# Side-chain changes in a nanobody against molybdenum cofactor biosynthesis protein B

A binder to this site on molybdenum cofactor biosynthesis protein B faces a mixed chemical surface. Aromatic and other nonpolar side chains project from helices among acidic and basic ones, while a neighboring loop exposes backbone groups. The problem is to cover the nonpolar surface without stranding polar groups away from water or a partner. All structures here were modelled, and the effect of each change on binding was calculated rather than measured.

Target sequence: MTQHFPSSTTESPSEQHREESPDSVPVAVLTLSDTRGPDDDRSGAMIREFLTWRGHSVVAYEILPDDPDTMRDLLTRWIANPAISAIITNGGTGISSRDSTHDVVAGLLDKTLDGFGELFRMISWQEIGAAAMLSRAIAGSVGATAIFALPGSSNAVRLAMEKLIGPELSHVVYELKKHRSYTHTD

Starting nanobody: EVQLVESGGGLVQPGGSLRLSCAASGFTFSSYAMYWVRQAPGKGLEWVATIFSYGDKTYYVDSVKGRFTISRDNAKKSLYLQMNSLRAEDTAVYYCARIDEEKNRRGGGILDSLYRGQGTLVTVSS

Predicted starting complex, target first:
């Protein structure tokens, strides 16, 4: 049992959805960096460790350079894989000319979860102030696959995983599967 | 081959302290989050504490917060649990653990997806 993020009672609407959510989500993790490898990918390690500590499955982990074509090819393959229910990326989200993750992910999404970016910048503001404007974190879905694109710093990853993705990942995936089942049943 | 060897258990009175150690081999210790889990007599496995691979995040079950401290020494490939203010309900076999990535990939929950050592018995009794 994870005890670090207590929830309210089971009687609220969000708690009802939580009770119906799958407990374990199969997640693929992607680090985008020109410089990091597996032994020094602190942000990627933190994502994977939060996931496993929360009881989720890390079913794939890759490090790629900040190259939009390579990134798009891998993400498209993972989206098509029914064994992967969520994808979490880190890195490549700044506003410089080399930052391609936000644009690639935005182009892939069917639906954007606008609240993710809004809440992420809000909680980031509390720690770094106006520098939060430079954060381009984005989340959304493609079919029944959830995608979360995070900045590359370990502090940004900690905030997103601890405050947003960790508490809500199972619920988000449940809602995507529930909606998809509803639209296909007849 | 993943090997985890726990030590430091024993008999201690309520309010006492013990320090558990775990020697790890057969894997790159510094690349893995480590766990302490315990099993009380007649009960299932219970998660106790987690420390991330860089040592920068620690988490504890509520019943041990403020009394237990998990730590690691990556150079010595060792994991520790300092247990203070011990209570009778802390009596259990304590296991050092690491994720079994194969089982985790196949959908096992954290407690079902661990490599564990043989364990070390802690008995808290008057």
């Amino acid at each position: 049992m994870t005890q670090h993020f207590p929830s309210s009672t089971t009687e609220s609407p969000s708690e009802q959805h939580r009770e119906e959510s799958p407990d374990s989500v199969p997640v693929a993790v992607l680090t985008l960096s020109d410089t990091r490898g597996p032994d020094d990918d602190r942000s990627g390690a933190m994502i994977r460790e939060f996931l496993t500590w929360r009881g989720h499955s890390v079913v794939a982990y890759e490090i790629l350079p900040d190259d939009p074509d390579t990134m798009r090819d891998l993400l498209t393959r993972w989206i098509a894989n029914p064994a992967i229910s969520a994808i979490i990326t880190n890195g490549g989200t700044g506003i410089s000319s080399r930052d391609s993750t936000h644009d690639v992910v935005a182009g892939l999404l069917d639906k954007t979860l606008d609240g993710f970016g809004e809440l992420f910048r809000m909680i980031s503001w509390q720690e770094i102030g106006a520098a939060a404007m430079l954060s381009r974190a984005i989340a959304g879905s493609v079919g029944a696959t959830a995608i979360f694109a995070l900045p590359g710093s370990s502090n940004a990853v900690r905030l997103a995983m601890e405050k947003l993705i960790g508490p809500e990942l199972s619920h988000v995936v449940y809602e995507l599967k529930k909606h998809r089942s509803y639209t296909h049943t007849d | 081959e993943v090997q985890l060897v726990e030590s430091g258990g024993g008999l201690v009175q309520p309010g006492g302290s013990l320090r558990l150690s775990c020697a790890a081999s057969g894997f790159t210790f510094s690349s893995y989050a480590m766990y302490w889990v315990r099993q009380a007599p007649g009960k299932g496995l219970e998660w106790v504490a987690t420390i991330f691979s860089y040592g920068d995040k620690t988490y504890y079950v509520d019943s041990v917060k403020g009394r237990f401290t998990i730590s690691r020494d990556n150079a010595k490939k060792s994991l520790y649990l300092q247990m203070n203010s011990l209570r009778a309900e802390d009596t259990a076999v304590y296991y050092c653990a690491r994720i079994d990535e194969e089982k985790n990939r196949r959908g096992g929950g954290i407690l079902d997806s661990l490599y564990r050592g043989q364990g070390t018995l802690v008995t808290v009794s008057s």

Residues are numbered sequentially along each chain, not by an antibody convention. In the starting model, the nanobody's CDR2 lay against target helix residues R42, E49, F50, W53 and E162, while CDR3 reached target T52 and the loop from H56 to V59. Each variant was made from the baseline, the best design up to that point, and ranked against it.

## Variant 1: I99V

Binder I99, in CDR3, rested against target T52. When it was shortened to valine, computed binding went up sharply, and I99V entered the baseline.

V99 still touched the same threonine. Valine keeps the β-branched shape of isoleucine with one carbon fewer, so it may have fitted a tight space more comfortably, although the contacts alone did not explain so large a gain.

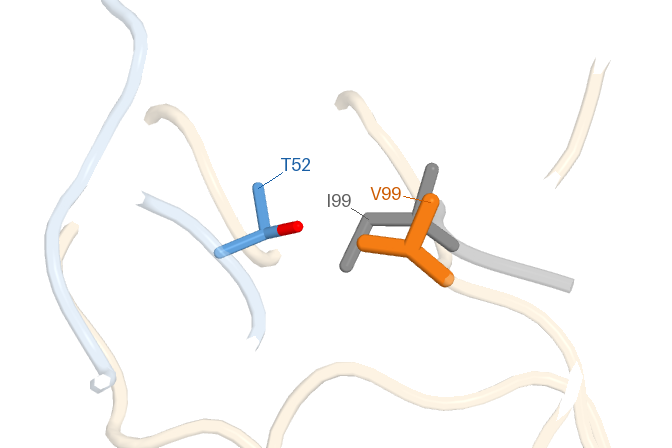
The I99V change beside target T52, with the old side chain in gray, the new one in orange and the target in blue. Throughout, dashed lines are the polar contacts of just the one model drawn; only those that persist from model to model count as bonds in the text.

## Variant 2: F52I

The ring of F52 in CDR2 lay against target E49 and F50. With isoleucine in its place, the variant scored far below the baseline, and F52 stayed.

The complex could not be modelled reliably. A branched aliphatic group probably could not reproduce the broad, flat face that phenylalanine presented to the helix.

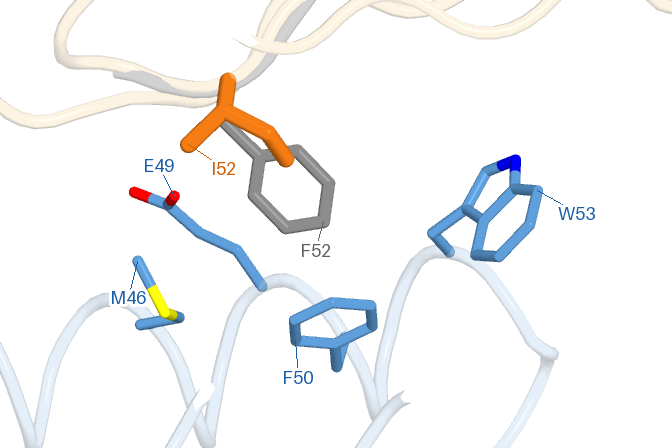
F52I overlaid on the earlier design's pose, with target M46, E49, F50 and W53.

## Variant 3: R105N

This change put asparagine in place of CDR3 residue R105, which had contacted target V59 in the starting model. Predicted binding was greatly reduced, so arginine was retained.

No dependable binding geometry emerged. Arginine has a long hydrocarbon stem as well as a charge, and the short, neutral asparagine may have lacked the reach or the electrostatic contribution needed near this target loop.

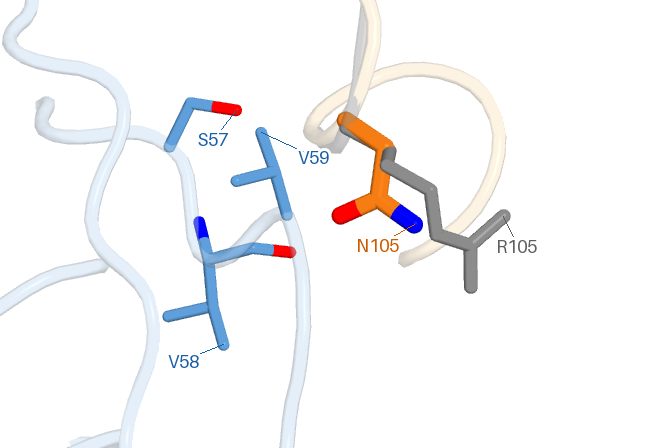
R105N superimposed on the earlier design's pose, with target S57, V58 and V59.

## Variant 4: Y35M

Y35 in CDR1, which sat against target W53, was changed to methionine. Computed binding went down steeply, and the change was dropped.

The nanobody's placement became uncertain. Methionine is hydrophobic but flexible, which suggests that the rigid ring of tyrosine, or perhaps its hydroxyl, mattered beside the target tryptophan.

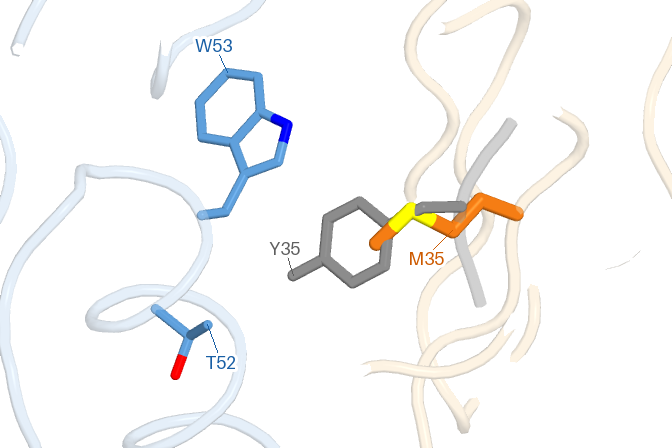
Y35M with target T52 and W53.

## Variant 5: Y54I

In CDR2, Y54 leaned on target R42. Exchanging it for isoleucine made the modelled interface deteriorate markedly, and the baseline stood.

I54 still touched that arginine, but the nanobody shifted. Binder D56 lost its salt bridge to target R42, and binder Y59 lost its hydrogen bond to target E162. In this baseline, the cost seems to have come from a wider disturbance of CDR2.

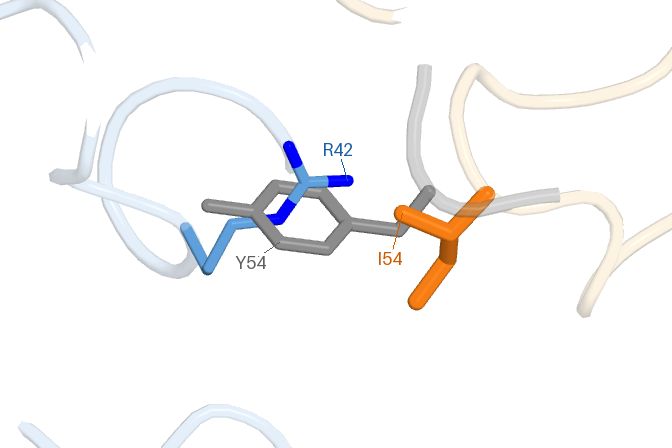
Y54I next to target R42.

## Variant 6: F52M

Methionine was next tried at binder F52, the CDR2 ring adjoining target E49 and F50. The variant scored far below the baseline and was set aside.

As with isoleucine, the model gave no trustworthy arrangement of the two proteins. Neither a branched nor a flexible nonpolar chain had substituted for phenylalanine, pointing to a need for aromatic shape.

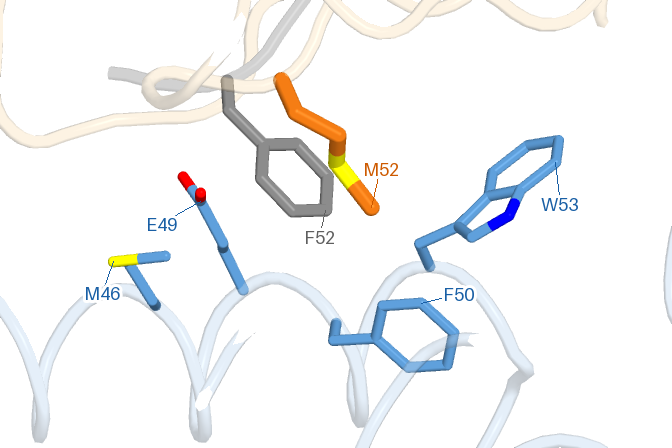
F52M among target M46, E49, F50 and W53.

## Variant 7: D56G

D56 in CDR2 formed a salt bridge with target R42, and glycine removed its side chain altogether. Predicted binding was reduced, so D56 remained.

G56 had no persistent contact with the target. Elsewhere, binder Y54 gained contact with target M46 and S154, and binder I110 with target T52. This extra packing apparently did not repay the loss of the charge pair or the added flexibility of glycine.

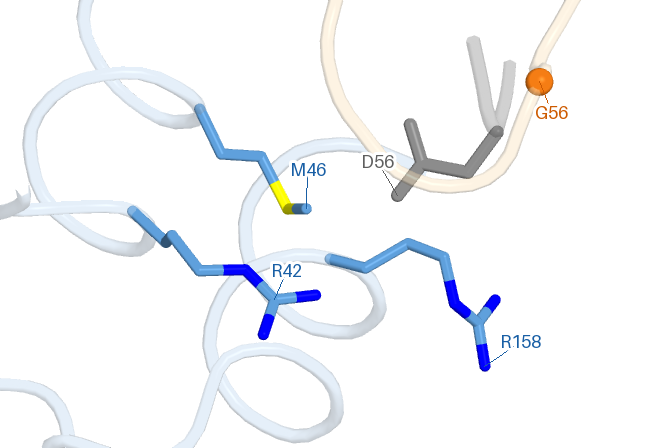
D56G with target R42, M46 and R158.

## Variant 8: G107T

G107 in CDR3 only grazed target S24 and S57. Computed binding went down a long way when it became threonine, and glycine was kept.

T107 found no lasting partner, and the nanobody moved. Although binder I110 gained contact with target T52, binder N104 lost its hydrogen bonds to target H56 and S57. Glycine probably allowed a close approach or a backbone conformation that a β-branched residue could not adopt.

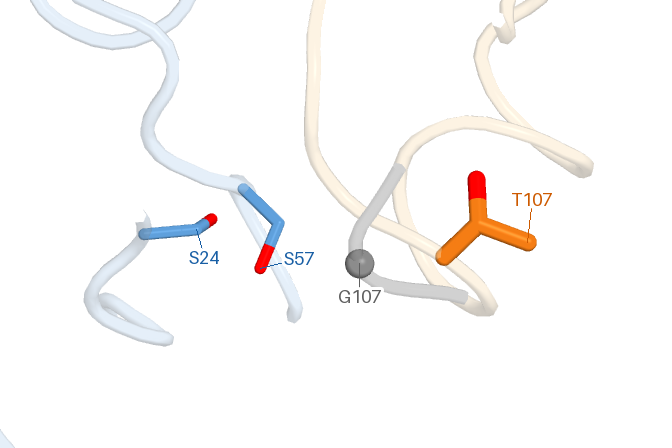
G107T near target S24 and S57.

## Variant 9: I110L

I110 in CDR3, which brushed target T52, W53 and G55, was changed to its isomer leucine. The modelled interface improved, and the baseline became I99V/I110L.

L110 settled against target F5, T52 and W53. Moving the branch point one carbon farther from the backbone likely brought the same nonpolar bulk within better reach of the target.

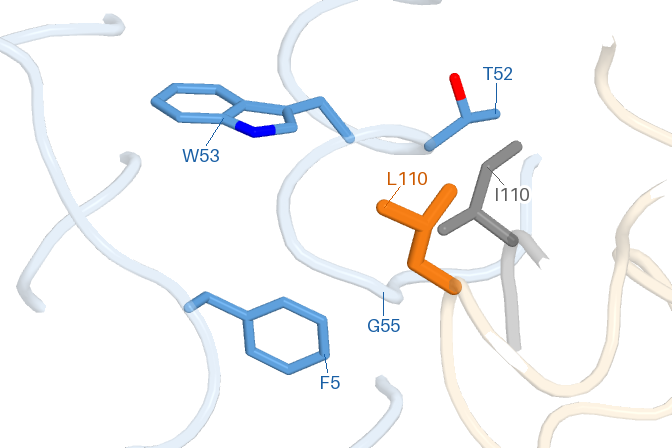
I110L with target F5, T52, W53 and G55.

## Variant 10: Y35R

Arginine replaced Y35, the CDR1 neighbor of target W53. Predicted binding was severely reduced, and the change was not carried forward.

The variant could not be positioned with confidence. Arginine can stack on tryptophan, but burying its charge is costly. Together with the methionine result, this suggested a preference for a neutral aromatic side chain.

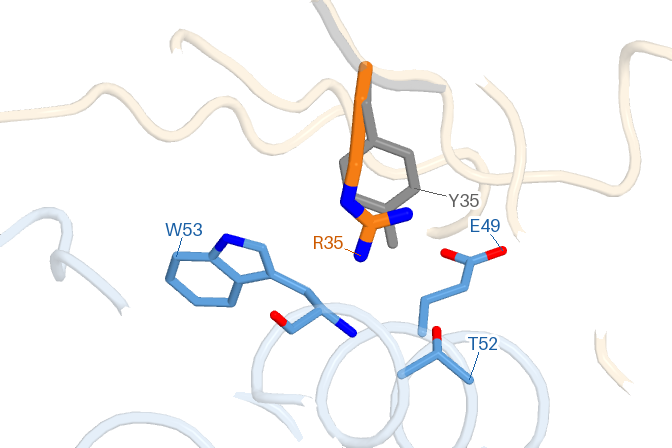
Y35R laid over the earlier design's pose, with target E49, T52 and W53.

## Variant 11: S53A

S53 in CDR2 hydrogen-bonded to target E49 through both its backbone and its hydroxyl. The alanine variant scored far below the baseline, leaving serine in place.

There was no reliable model from which to read new contacts. A lone methyl group offers glutamate no polar partner and little surface, which may have left this baseline poorly anchored at the helix.

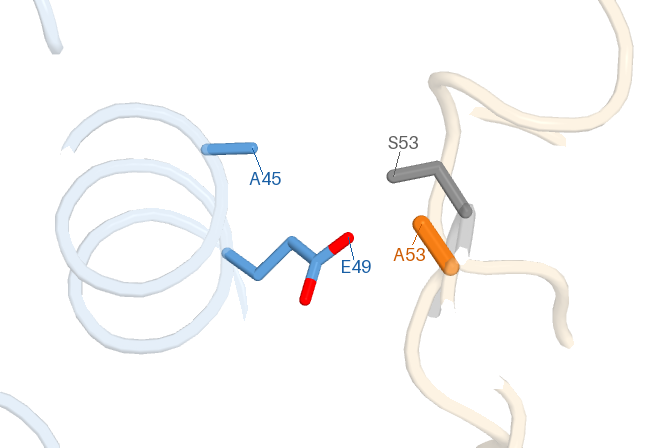
S53A beside target A45 and E49.

## Variant 12: K57L

K57 in CDR2 formed a salt bridge with target E162, but also lay against the like-charged target R158. With leucine there, computed binding went up, making K57L/I99V/I110L the baseline.

L57 nestled against target M46, F50 and R158, while binder L110 lost contact with target F5. Relief of charge repulsion and better cover of the nonpolar patch probably outweighed the missing salt bridge. The value of a charge pair depends on what surrounds it.

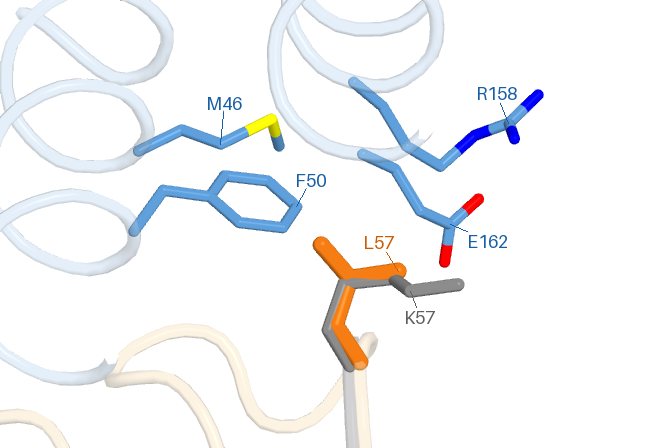
K57L with target M46, F50, R158 and E162.

## Variant 13: Y54I

Binder Y54 still rested on target R42 when isoleucine was tried in the updated baseline. This time predicted binding was essentially unchanged, and tyrosine was retained.

I54 kept contact with the arginine, and binder D56 again lost its salt bridge, so that loss alone could not explain variant 5. The intervening I110L and K57L changes may have steadied the nanobody, but their separate roles in this tolerance were not tested.

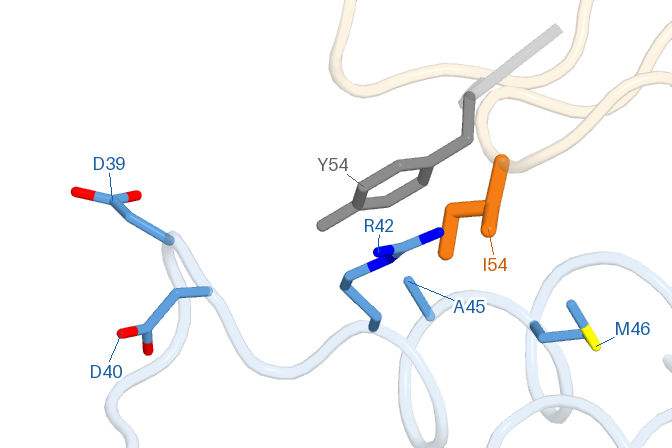
Y54I with target D39, D40, R42, A45 and M46.

## Variant 14: S53K

Lysine replaced binder S53, whose backbone and hydroxyl both bonded to target E49. The variant scored about level with the baseline and was not adopted.

K53 preserved the backbone hydrogen bond and laid its side chain against the glutamate. That contact may have compensated for the hydroxyl in a way alanine could not. However, the baseline had also acquired K57L since the alanine variant, so the comparison was indirect.

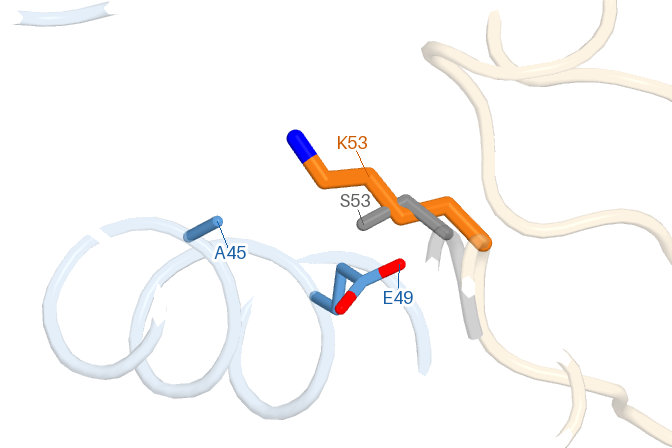
S53K beside target A45 and E49.

## Variant 15: G109N

G109 in CDR3, in marginal contact with target G55, became asparagine. Computed binding held roughly steady, and the baseline kept its glycine.

The nanobody shifted, and N109 made no sustained target contact. This part of the loop apparently had room for a side chain but offered it nothing useful.

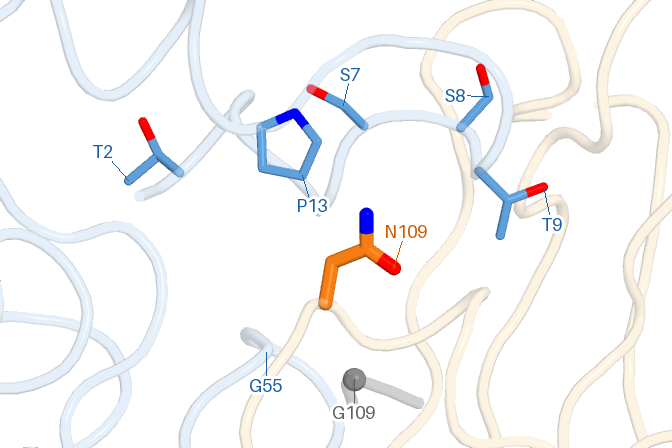
G109N with target T2, S7, S8, T9, P13 and G55.

## Variant 16: L111F

L111 in CDR3 had no regular partner on the target. Changing it to phenylalanine left predicted binding about the same, and leucine stayed.

F111 did not engage the target consistently either. The larger nonpolar group presumably added little because it had no target surface to cover.

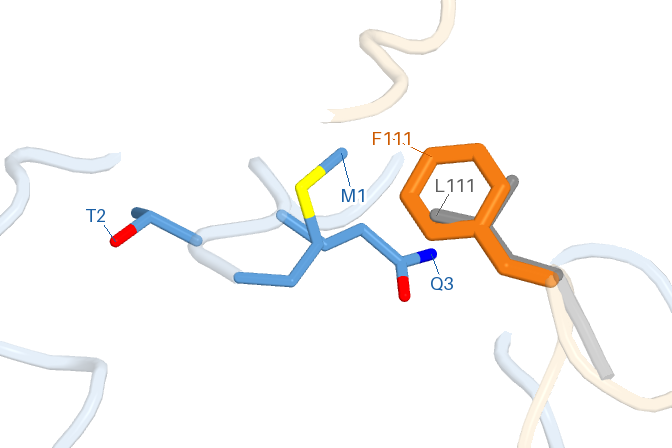
L111F with target M1, T2 and Q3.

## Variant 17: Y59H

Y59 in CDR2 lay against target F50, W53 and E162 and hydrogen-bonded to that glutamate. The histidine variant scored close to the baseline, which was left as it was.

H59 kept only the contact with target W53, and binder T50 lost its hydrogen bond to that tryptophan. A smaller ring may have been sufficient, although the contacts did not explain why these losses cost so little.

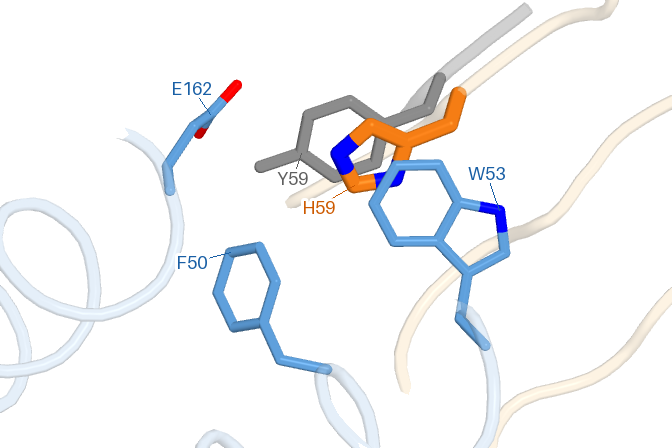
Y59H with target F50, W53 and E162.

## The K57L/I99V/I110L design

The best design overall carried K57L/I99V/I110L. It scored far above the starting nanobody, and its interface was predicted with confidence.

Final sequence: EVQLVESGGGLVQPGGSLRLSCAASGFTFSSYAMYWVRQAPGKGLEWVATIFSYGDLTYYVDSVKGRFTISRDNAKKSLYLQMNSLRAEDTAVYYCARVDEEKNRRGGGLLDSLYRGQGTLVTVSS

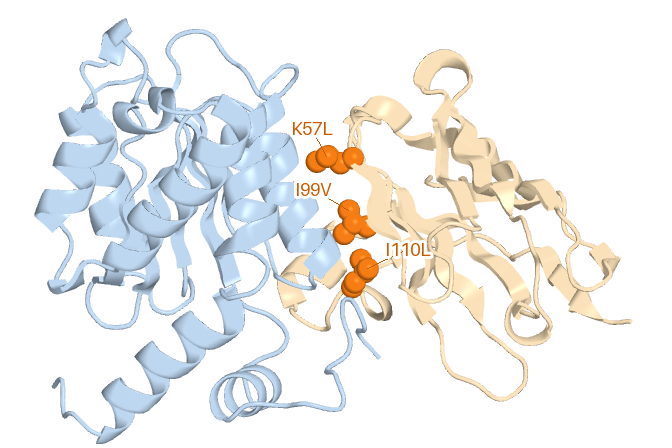
The whole final complex, with the target in pale blue, the binder in pale orange and the side chains changed by K57L/I99V/I110L as orange spheres.

## What the predictions favor at this site

The predictions favored closely fitted nonpolar cover over target M46, F50, T52 and W53. Aromatic rings were preferred at binder positions 35 and 52, valine over isoleucine at 99, and leucine at 57 and 110. Binder W47, T50 and Y59 completed the surroundings of the target tryptophan, with histidine tolerated at 59.

Polar contacts bordered this patch. Binder D56 paired with target R42, binder S53 bonded to target E49, and binder N104 and G107 bonded to the target loop from H56 to V58. Arginine was strongly preferred to asparagine at binder position 105, although it was not among the final contacts. Lysine at 53 and isoleucine at 54 were tolerated in the final baseline, but the latter had been costly earlier, so such tolerance may not transfer between designs.

The models argued against replacing the binder's rings at 35 and 52 with nonaromatic chains, trimming away the polar groups at 53 or 56, putting a branched residue at 107, or holding a positive charge beside target R158. Added bulk at binder positions 109 and 111, where it found no steady partner, brought no predicted benefit.